# Side-chain replacements in a nanobody against a DUF1840 protein

The target is a DUF1840 domain-containing protein from Gammaproteobacteria, possibly just one domain of it. The site spans strands, neighbouring loops and a few helical residues, mixing charged side chains with methionine and aromatic surface. The binder is a 121-residue nanobody (VHH).

Target sequence: MLIKFRGENTGSIQMFGQHAQELLRLMGTSGSEKGALMAEDVPGALAKLEAAIEARKVQDAAATEAAEADAEEAKAEGHDAEPPGPALSTRAVPLIELLKQAVATDSYVMWGP

Starting nanobody: QVQLVESGGRLVQTGGSLRLSCAASGDTSNVTLTGWFRQAPGKEREFVAAIEVSDDDEYYADSVAGRFTISRDNAKNTVALQMNSLKPEDTAIYYCAAYVRLSTGRTHKYWGQGTQVTVSS

Modelled complex:
Amino acid sequence: MLIKFRGENTGSIQMFGQHAQELLRLMGTSGSEKGALMAEDVPGALAKLEAAIEARKVQDAAATEAAEADAEEAKAEGHDAEPPGPALSTRAVPLIELLKQAVATDSYVMWGP
Amino acid sequence: QVQLVESGGRLVQTGGSLRLSCAASGDTSNVTLTGWFRQAPGKEREFVAAIEVSDDDEYYADSVAGRFTISRDNAKNTVALQMNSLKPEDTAIYYCAAYVRLSTGRTHKYWGQGTQVTVSS
Repeated sequence: MLIKFRGENTGSIQMFGQHAQELLRLMGTSGSEKGALMAEDVPGALAKLEAAIEARKVQDAAATEAAEADAEEAKAEGHDAEPPGPALSTRAVPLIELLKQAVATDSYVMWGP
Repeated sequence: QVQLVESGGRLVQTGGSLRLSCAASGDTSNVTLTGWFRQAPGKEREFVAAIEVSDDDEYYADSVAGRFTISRDNAKNTVALQMNSLKPEDTAIYYCAAYVRLSTGRTHKYWGQGTQVTVSS
């Protein structure tokens, strides 16, 4: 299931619900698939997300490195291997930019399926 | 300028229902979102519900989801909040709000004067 994020004066972004809900929880929301942040709440949510993503960058890098090592080991043993997907910190970038635009324009932000 | 006037606030018993109404007047052509906030004594004002003007999509705070319903009248200058299964925690001044997109690309918010809802145990 894709979740679409949008503000009043922003473009929209979409991401898979599992990643969207994780980011929503890092923003300090309940993680519900549908919701809104009104203009006065957006700056606080942005700050929480930025802090959480910074803390996770080291963790994500380590997990990506481990997954790449596992994939390379599987290939060396003659198995098929799939590369890892983007880290959560990378997936968060478009959402952080959307929240920044909303803060700059005193706008609300909404999301849903 | 947009002017917002709330009505319908009163005293009700726990478990009761109440319908608030908000009438908008003035230059409403650039209103993009209307909604309700509430402020209990000694607390910060909090979001309750909102409805988008363009498609009537509805948004609710977790604390009221399933109990409150926001709607727009076909006249599109009136927004209502149907409140069911009321609790003492719902006691607050309820404010109607409208978000207006300015030509500068910024958003401006208009507030009503509020209507008192009191839920007794």

Every structure and binding outcome here is computed, and none is measured. Numbering runs sequentially along each chain, without an antibody numbering scheme. Each design is built on and compared with the working design, meaning the best so far, initially the starting nanobody.

## Y59K

Under Y59K, interaction with the target is predicted to be strongly disfavoured. The binder's Tyr59, in CDR2, hydrogen-bonds to target Arg6 and packs against target Lys34, Gly35, Ala36 and Met110. The lysine variant has no reliable binding arrangement. Plausibly, losing the ring and bringing a positive charge near Arg6 and Lys34 both hurt.

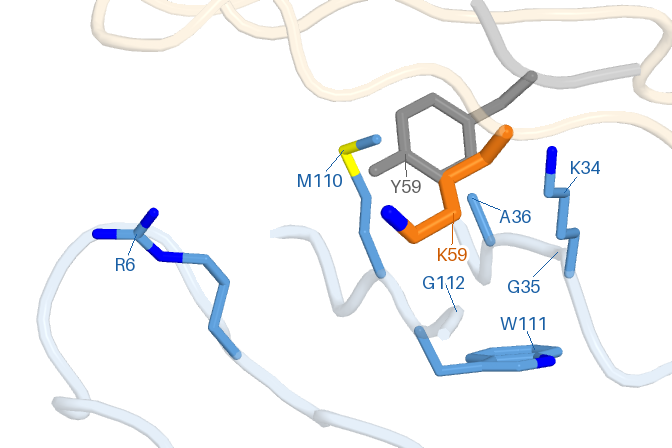
Y59K near target Arg6, Lys34, Gly35, Ala36 and Met110, with the old side chain gray, the new one orange and target residues blue. These views use one predicted model apiece and draw its polar contacts as dashes; the text goes by what most predictions agree on, which may be fewer bonds.

## Y59W and Y99R

With Y59W and Y99R, the predicted bond with the target is far weaker than in the working design. The binder's Tyr99, in CDR3, rests on target Met38 and Tyr108, so this design alters both that packing and the CDR2 patch. No dependable complex emerges, and the blame cannot be divided.

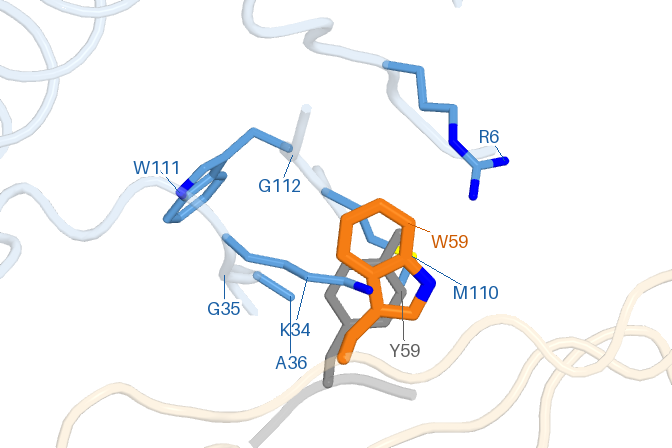
Y59W beside target Arg6, Lys34, Gly35, Ala36 and Met110.

## T32S

Against the target, T32S is predicted to perform on par with the working design. The binder's Thr32, in CDR1, hydrogen-bonds to target Glu8 and Tyr108 and packs on Glu8. Serine keeps the hydroxyl and all these contacts, suggesting the methyl group adds little here. Thr32 stays.

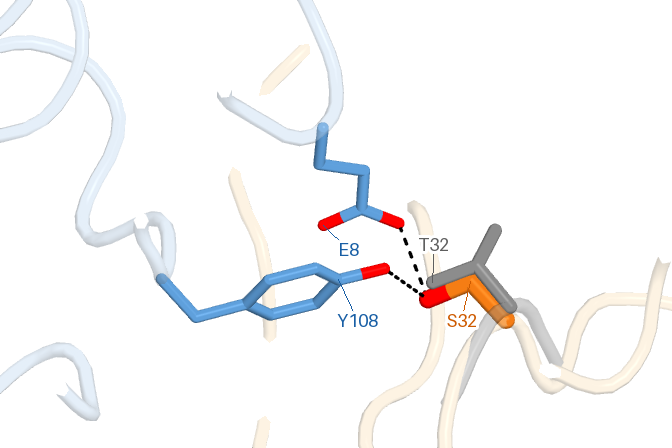
T32S with target Glu8 and Tyr108.

## A50V and Y59W

For A50V with Y59W, the computed call on binding is unfavourable. In the binder's CDR2, Val50 packs on target Met38, which alanine only grazes. Trp59 covers the tyrosine's patch and hydrogen-bonds to the backbone of target Gly35, but merely packs against target Arg6, without the hydrogen bond. Binder Thr32 also loses its bond to target Tyr108. Neither replacement is kept.

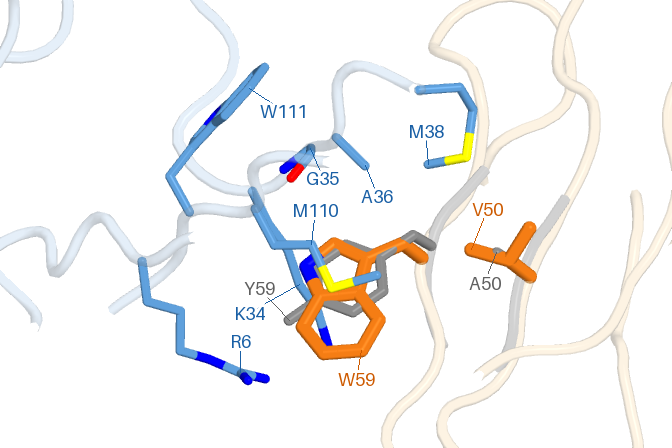
Y59W and A50V with target Arg6, Gly35, Met38 and Met110.

## D55N and T107N

D55N and T107N together strengthen predicted binding. In CDR2, the binder's Asp55 has no steady contact, and Asn55 just brushes target Arg6. In CDR3, Asn107 gives up threonine's hydrogen bonds to target Glu8 and Ser107, but keeps the Glu8 packing and the backbone pairing with target Thr105, adding a side-chain bond to that backbone.

Elsewhere, binder Tyr99 gains contacts with target Ala39 and Glu40, while binder Thr32 and Gly105 lose hydrogen bonds to target Glu8 and Asn9, respectively. Neither replacement can be credited alone, and both enter the working design.

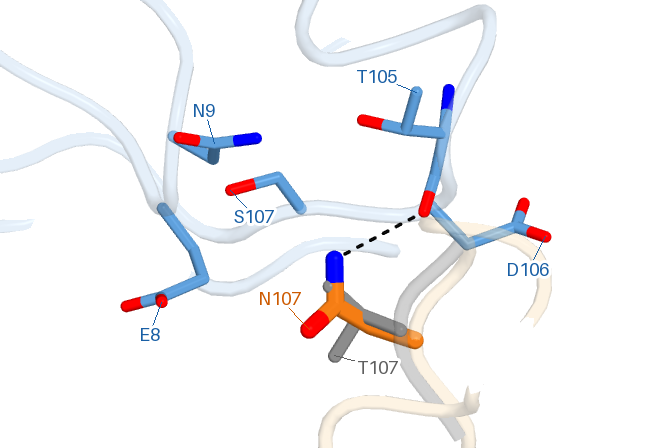
T107N with target Glu8, Asn9, Thr105 and Ser107.

## T32S and E58I

Should T32S and E58I be made, recognition of the target is expected to deteriorate. The binder's Ser32 now only skims target Glu8 and Tyr108, where threonine packs and hydrogen-bonds. Ile58, in CDR2, preserves the backbone bond to target Lys34, which needs no particular side chain. Binder Asn107 loses its side-chain bond to target Thr105. T32S alone is neutral on the starting nanobody, so either Ile58 or the changed background may matter.

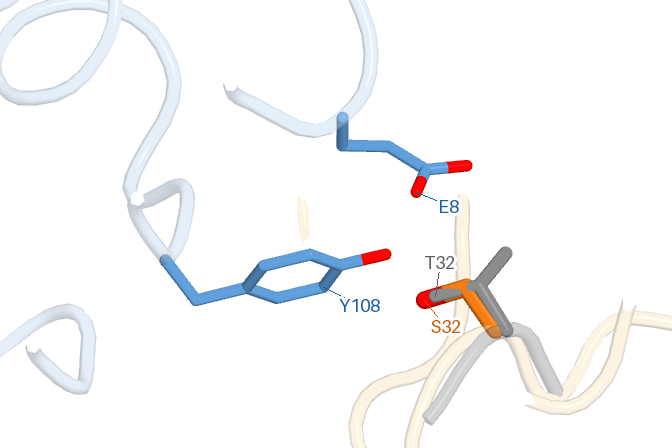
T32S next to target Glu8 and Tyr108.

## Y99R

Under Y99R, the modelled interaction is strongly disfavoured. The binder's Tyr99 packs on target Met38, Ala39 and Tyr108 and hydrogen-bonds to Glu40 and the Ala39 backbone. Arginine keeps only the Tyr108 packing, turning to form a salt bridge with target Glu8 and a bond to the backbone of target Asp106. Binder Thr32 loses its contacts, and binder Asp57 its salt bridge to target Lys34. In this background, the new charge pair apparently cannot repay those losses.

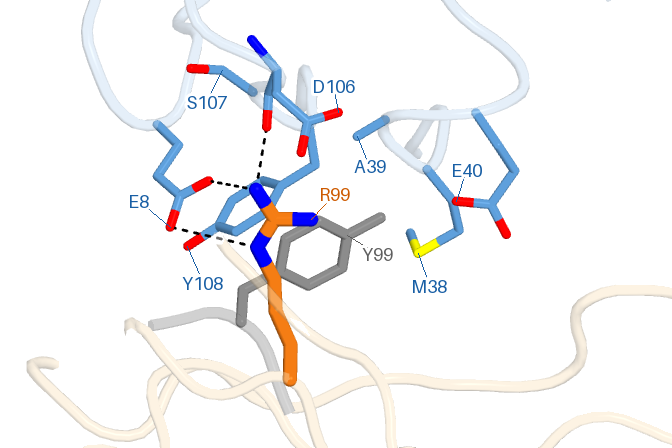
Y99R among target Glu8, Met38, Ala39, Glu40, Asp106 and Tyr108.

## Y59W

In the Y59W variant, the predicted bond is weaker than in the working design. The binder's larger ring retains the packing and reaches target Trp111, but the hydrogen bond to target Arg6 goes, as does the salt bridge from binder Asp57 to target Lys34. Extra ring surface seems a poor exchange for tyrosine's well-placed hydroxyl.

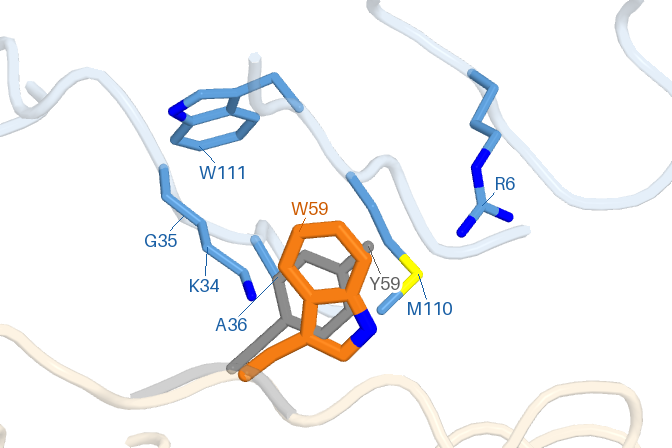
Y59W with target Arg6, Lys34, Met110 and Trp111.

## N55H and R101F

Against the target, N55H with R101F is predicted to perform far worse than the working design, and its placement is uncertain. The binder's Asn55 is peripheral, whereas Arg101, in CDR3, forms a salt bridge with target Glu8 and packs on Asn9. Phenylalanine cannot pair with that acid, making it the likelier culprit, though it is not tested alone.

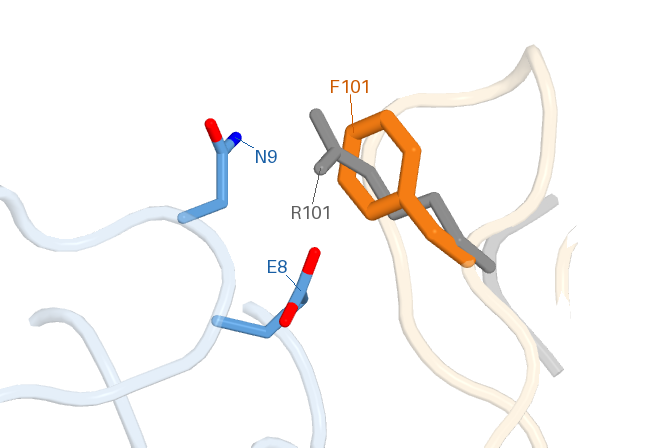
R101F near target Glu8 and Asn9.

## Y59E and K109W

For Y59E with K109W, the computed call is very unfavourable, with no convincing docked arrangement. Glutamate might seem a match for target Arg6, but it removes the ring at binder position 59. Tryptophan meanwhile removes the charge that the binder's CDR3 Lys109 pairs with target Glu40. Either loss could contribute.

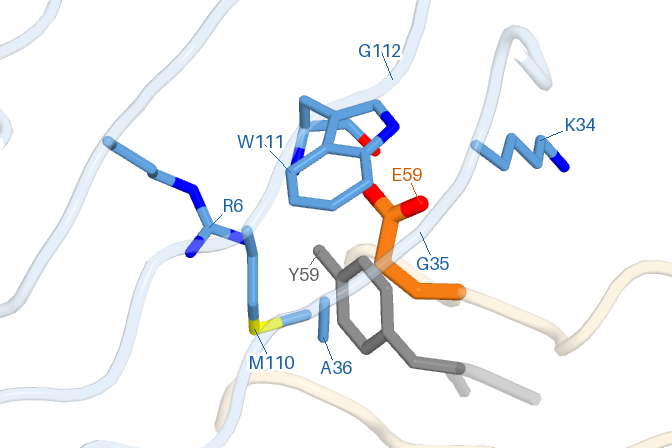
Y59E near target Arg6, Lys34, Ala36 and Met110.

## T32S and Y99F

T32S and Y99F together greatly weaken predicted binding. Binder Thr32 contacts target Glu8 and Tyr108, and binder Tyr99 hydrogen-bonds to target Ala39 and Glu40. Phenylalanine keeps the ring but lacks the hydroxyl for such bonds. That may contribute, but the complex is too uncertain to explain why such small changes cost so much.

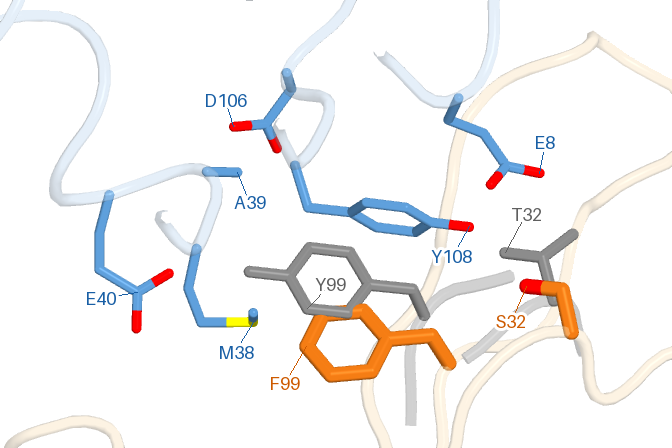
Y99F and T32S with target Glu8, Met38, Ala39, Glu40 and Tyr108.

## R106W

Should R106W be made, predicted recognition deteriorates sharply, leaving no trustworthy model of the complex. The binder's Arg106, in CDR3, forms a salt bridge with target Asp106 and hydrogen-bonds to the backbone of target Ala104. A bulky, neutral ring probably suits this polar spot poorly.

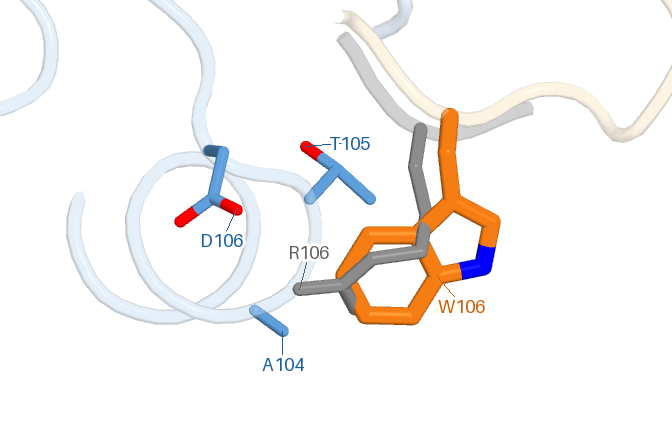
R106W beside target Ala104, Thr105 and Asp106.

## G105Y and R106K

Under G105Y and R106K, interaction is expected to be disfavoured. The binder's Tyr105 packs on target Thr105, which glycine hardly reaches. Lys106 keeps the positive charge but loses both of arginine's interactions and only grazes target Thr105. Other contacts reshuffle, and binder Asp57 lets go of target Lys34. Arginine's reach and shape may matter beyond its charge, although replacing glycine could also strain the loop.

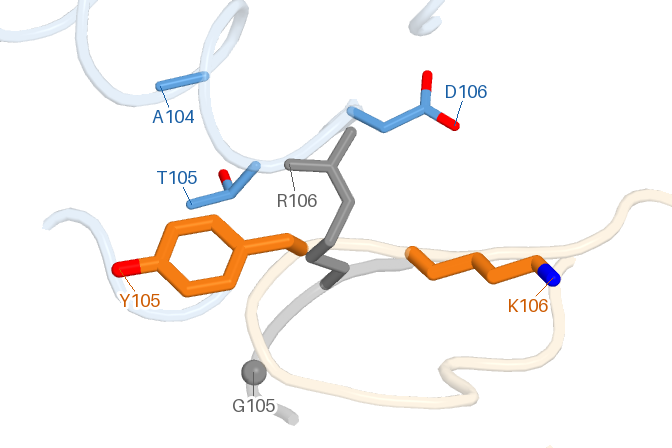
R106K and G105Y with target Ala104, Thr105 and Asp106.

## A50V

In the A50V variant, the predicted bond is stronger than in the working design. The binder's Val50 packs on target Met38, probably filling space that alanine leaves beside this hydrophobic side chain. Binder Thr32 regains its hydrogen bond to target Glu8, and binder Asn107 trades its side-chain bond to target Thr105 for bonds to target Glu8 and Ser107. This also points to tryptophan as the liability in the earlier A50V and Y59W pairing. Val50 joins the working design.

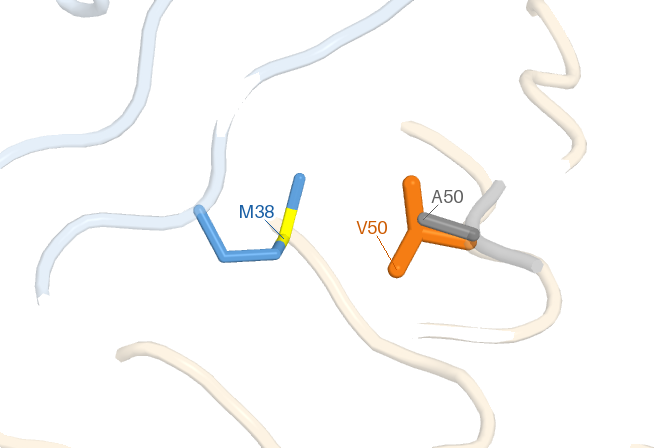
A50V with target Met38.

## N107T and K109Q

Against the target, N107T with K109Q is predicted to perform about as well as the working design. The binder's Thr107 keeps the bonds to target Glu8 and Thr105, and packs on target Ser107 instead of hydrogen-bonding to it. Gln109 loses the salt bridge to target Glu40, and binder Tyr99 loses its bonds to target Ala39 and Glu40. That bridge thus looks dispensable, at least in this pairing. The working design is unchanged.

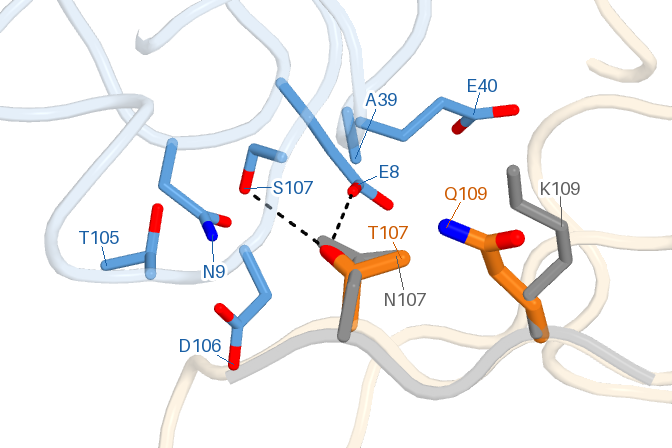
N107T and K109Q with target Glu8, Glu40, Thr105 and Ser107.

## V50P and D57E

For V50P with D57E, the computed call is strongly unfavourable, and no clear binding mode is found. The binder's Val50 packs on target Met38, while Asp57, in CDR2, now forms salt bridges with target Arg6 and Lys34. Proline could distort the binder's backbone, and the longer glutamate could misplace the charge. Their effects cannot be separated.

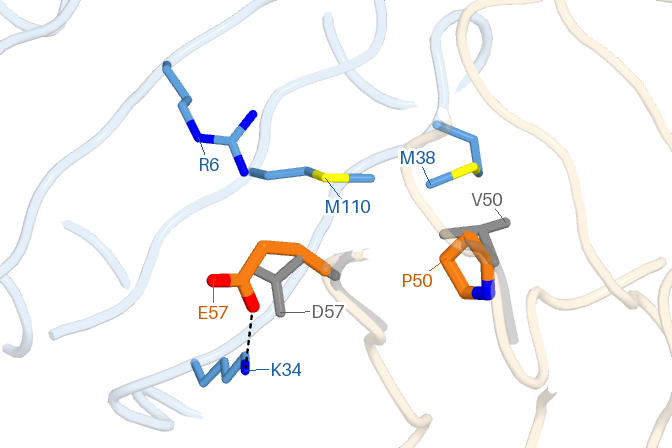
D57E and V50P near target Arg6, Lys34, Met38 and Met110.

## Y99R and N107I

Y99R and N107I together strengthen predicted binding. The binder's Arg99 again abandons target Met38, Ala39 and Glu40, pairing with target Glu8, bonding to the Asp106 backbone and packing on Tyr108. Ile107 drops asparagine's hydrogen bonds and only skims target Asp106. Binder Glu52 shifts from target Met110 to Tyr108, binder Arg101 gains a bond to the backbone of target Thr105, and binder Thr32 loses its Tyr108 bond and Glu8 packing.

Arg99 makes the same contacts as when it fares badly alone, so those contacts do not explain the reversal. Ile107 may free polar partners for the arginines, or Val50 may now compensate at Met38. Both replacements are kept.

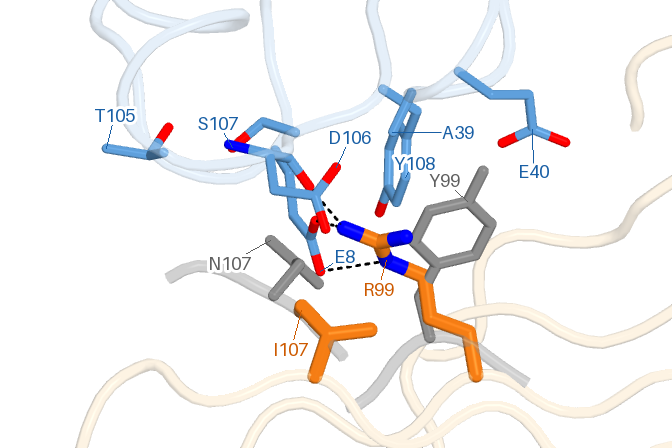
Y99R and N107I with target Glu8, Thr105, Asp106, Ser107 and Tyr108.

## The resulting nanobody

The best design overall carries A50V, D55N, Y99R and T107I relative to the start. Its predicted binding is far better, and its interface is modelled with confidence.

Final sequence: QVQLVESGGRLVQTGGSLRLSCAASGDTSNVTLTGWFRQAPGKEREFVAVIEVSNDDEYYADSVAGRFTISRDNAKNTVALQMNSLKPEDTAIYYCAARVRLSTGRIHKYWGQGTQVTVSS

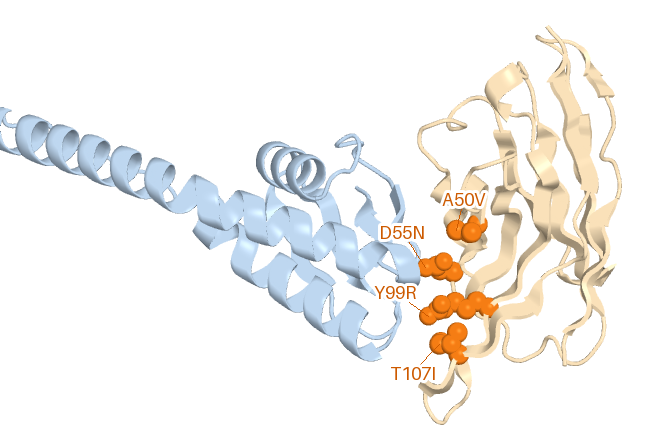
The whole final complex, with the target pale blue, the binder pale orange and side chains that differ from the start as orange spheres.

## What this target wants from a binder

The predictions favour hydrophobic cover for target Met38, supplied by binder Leu33, Phe37, Phe47 and Val50. They favour tyrosine at binder position 59, combining flat packing with a hydrogen bond to target Arg6, which also pairs with the acidic binder residues Glu52 and Asp57.

Around target Glu8, they favour the binder's Thr32 hydroxyl and Arg101, with Arg99 helping only as part of a design that also has Val50 and Ile107. Binder Lys109 pairs with target Glu40 but appears more negotiable.

The predictions argue against charged or larger residues at binder position 59, and against tryptophan in place of binder Arg106, even though that arginine has no steady contact in the final model. Phenylalanine at binder position 101 and proline at 50 are also suspect, though each is tested only in a pair.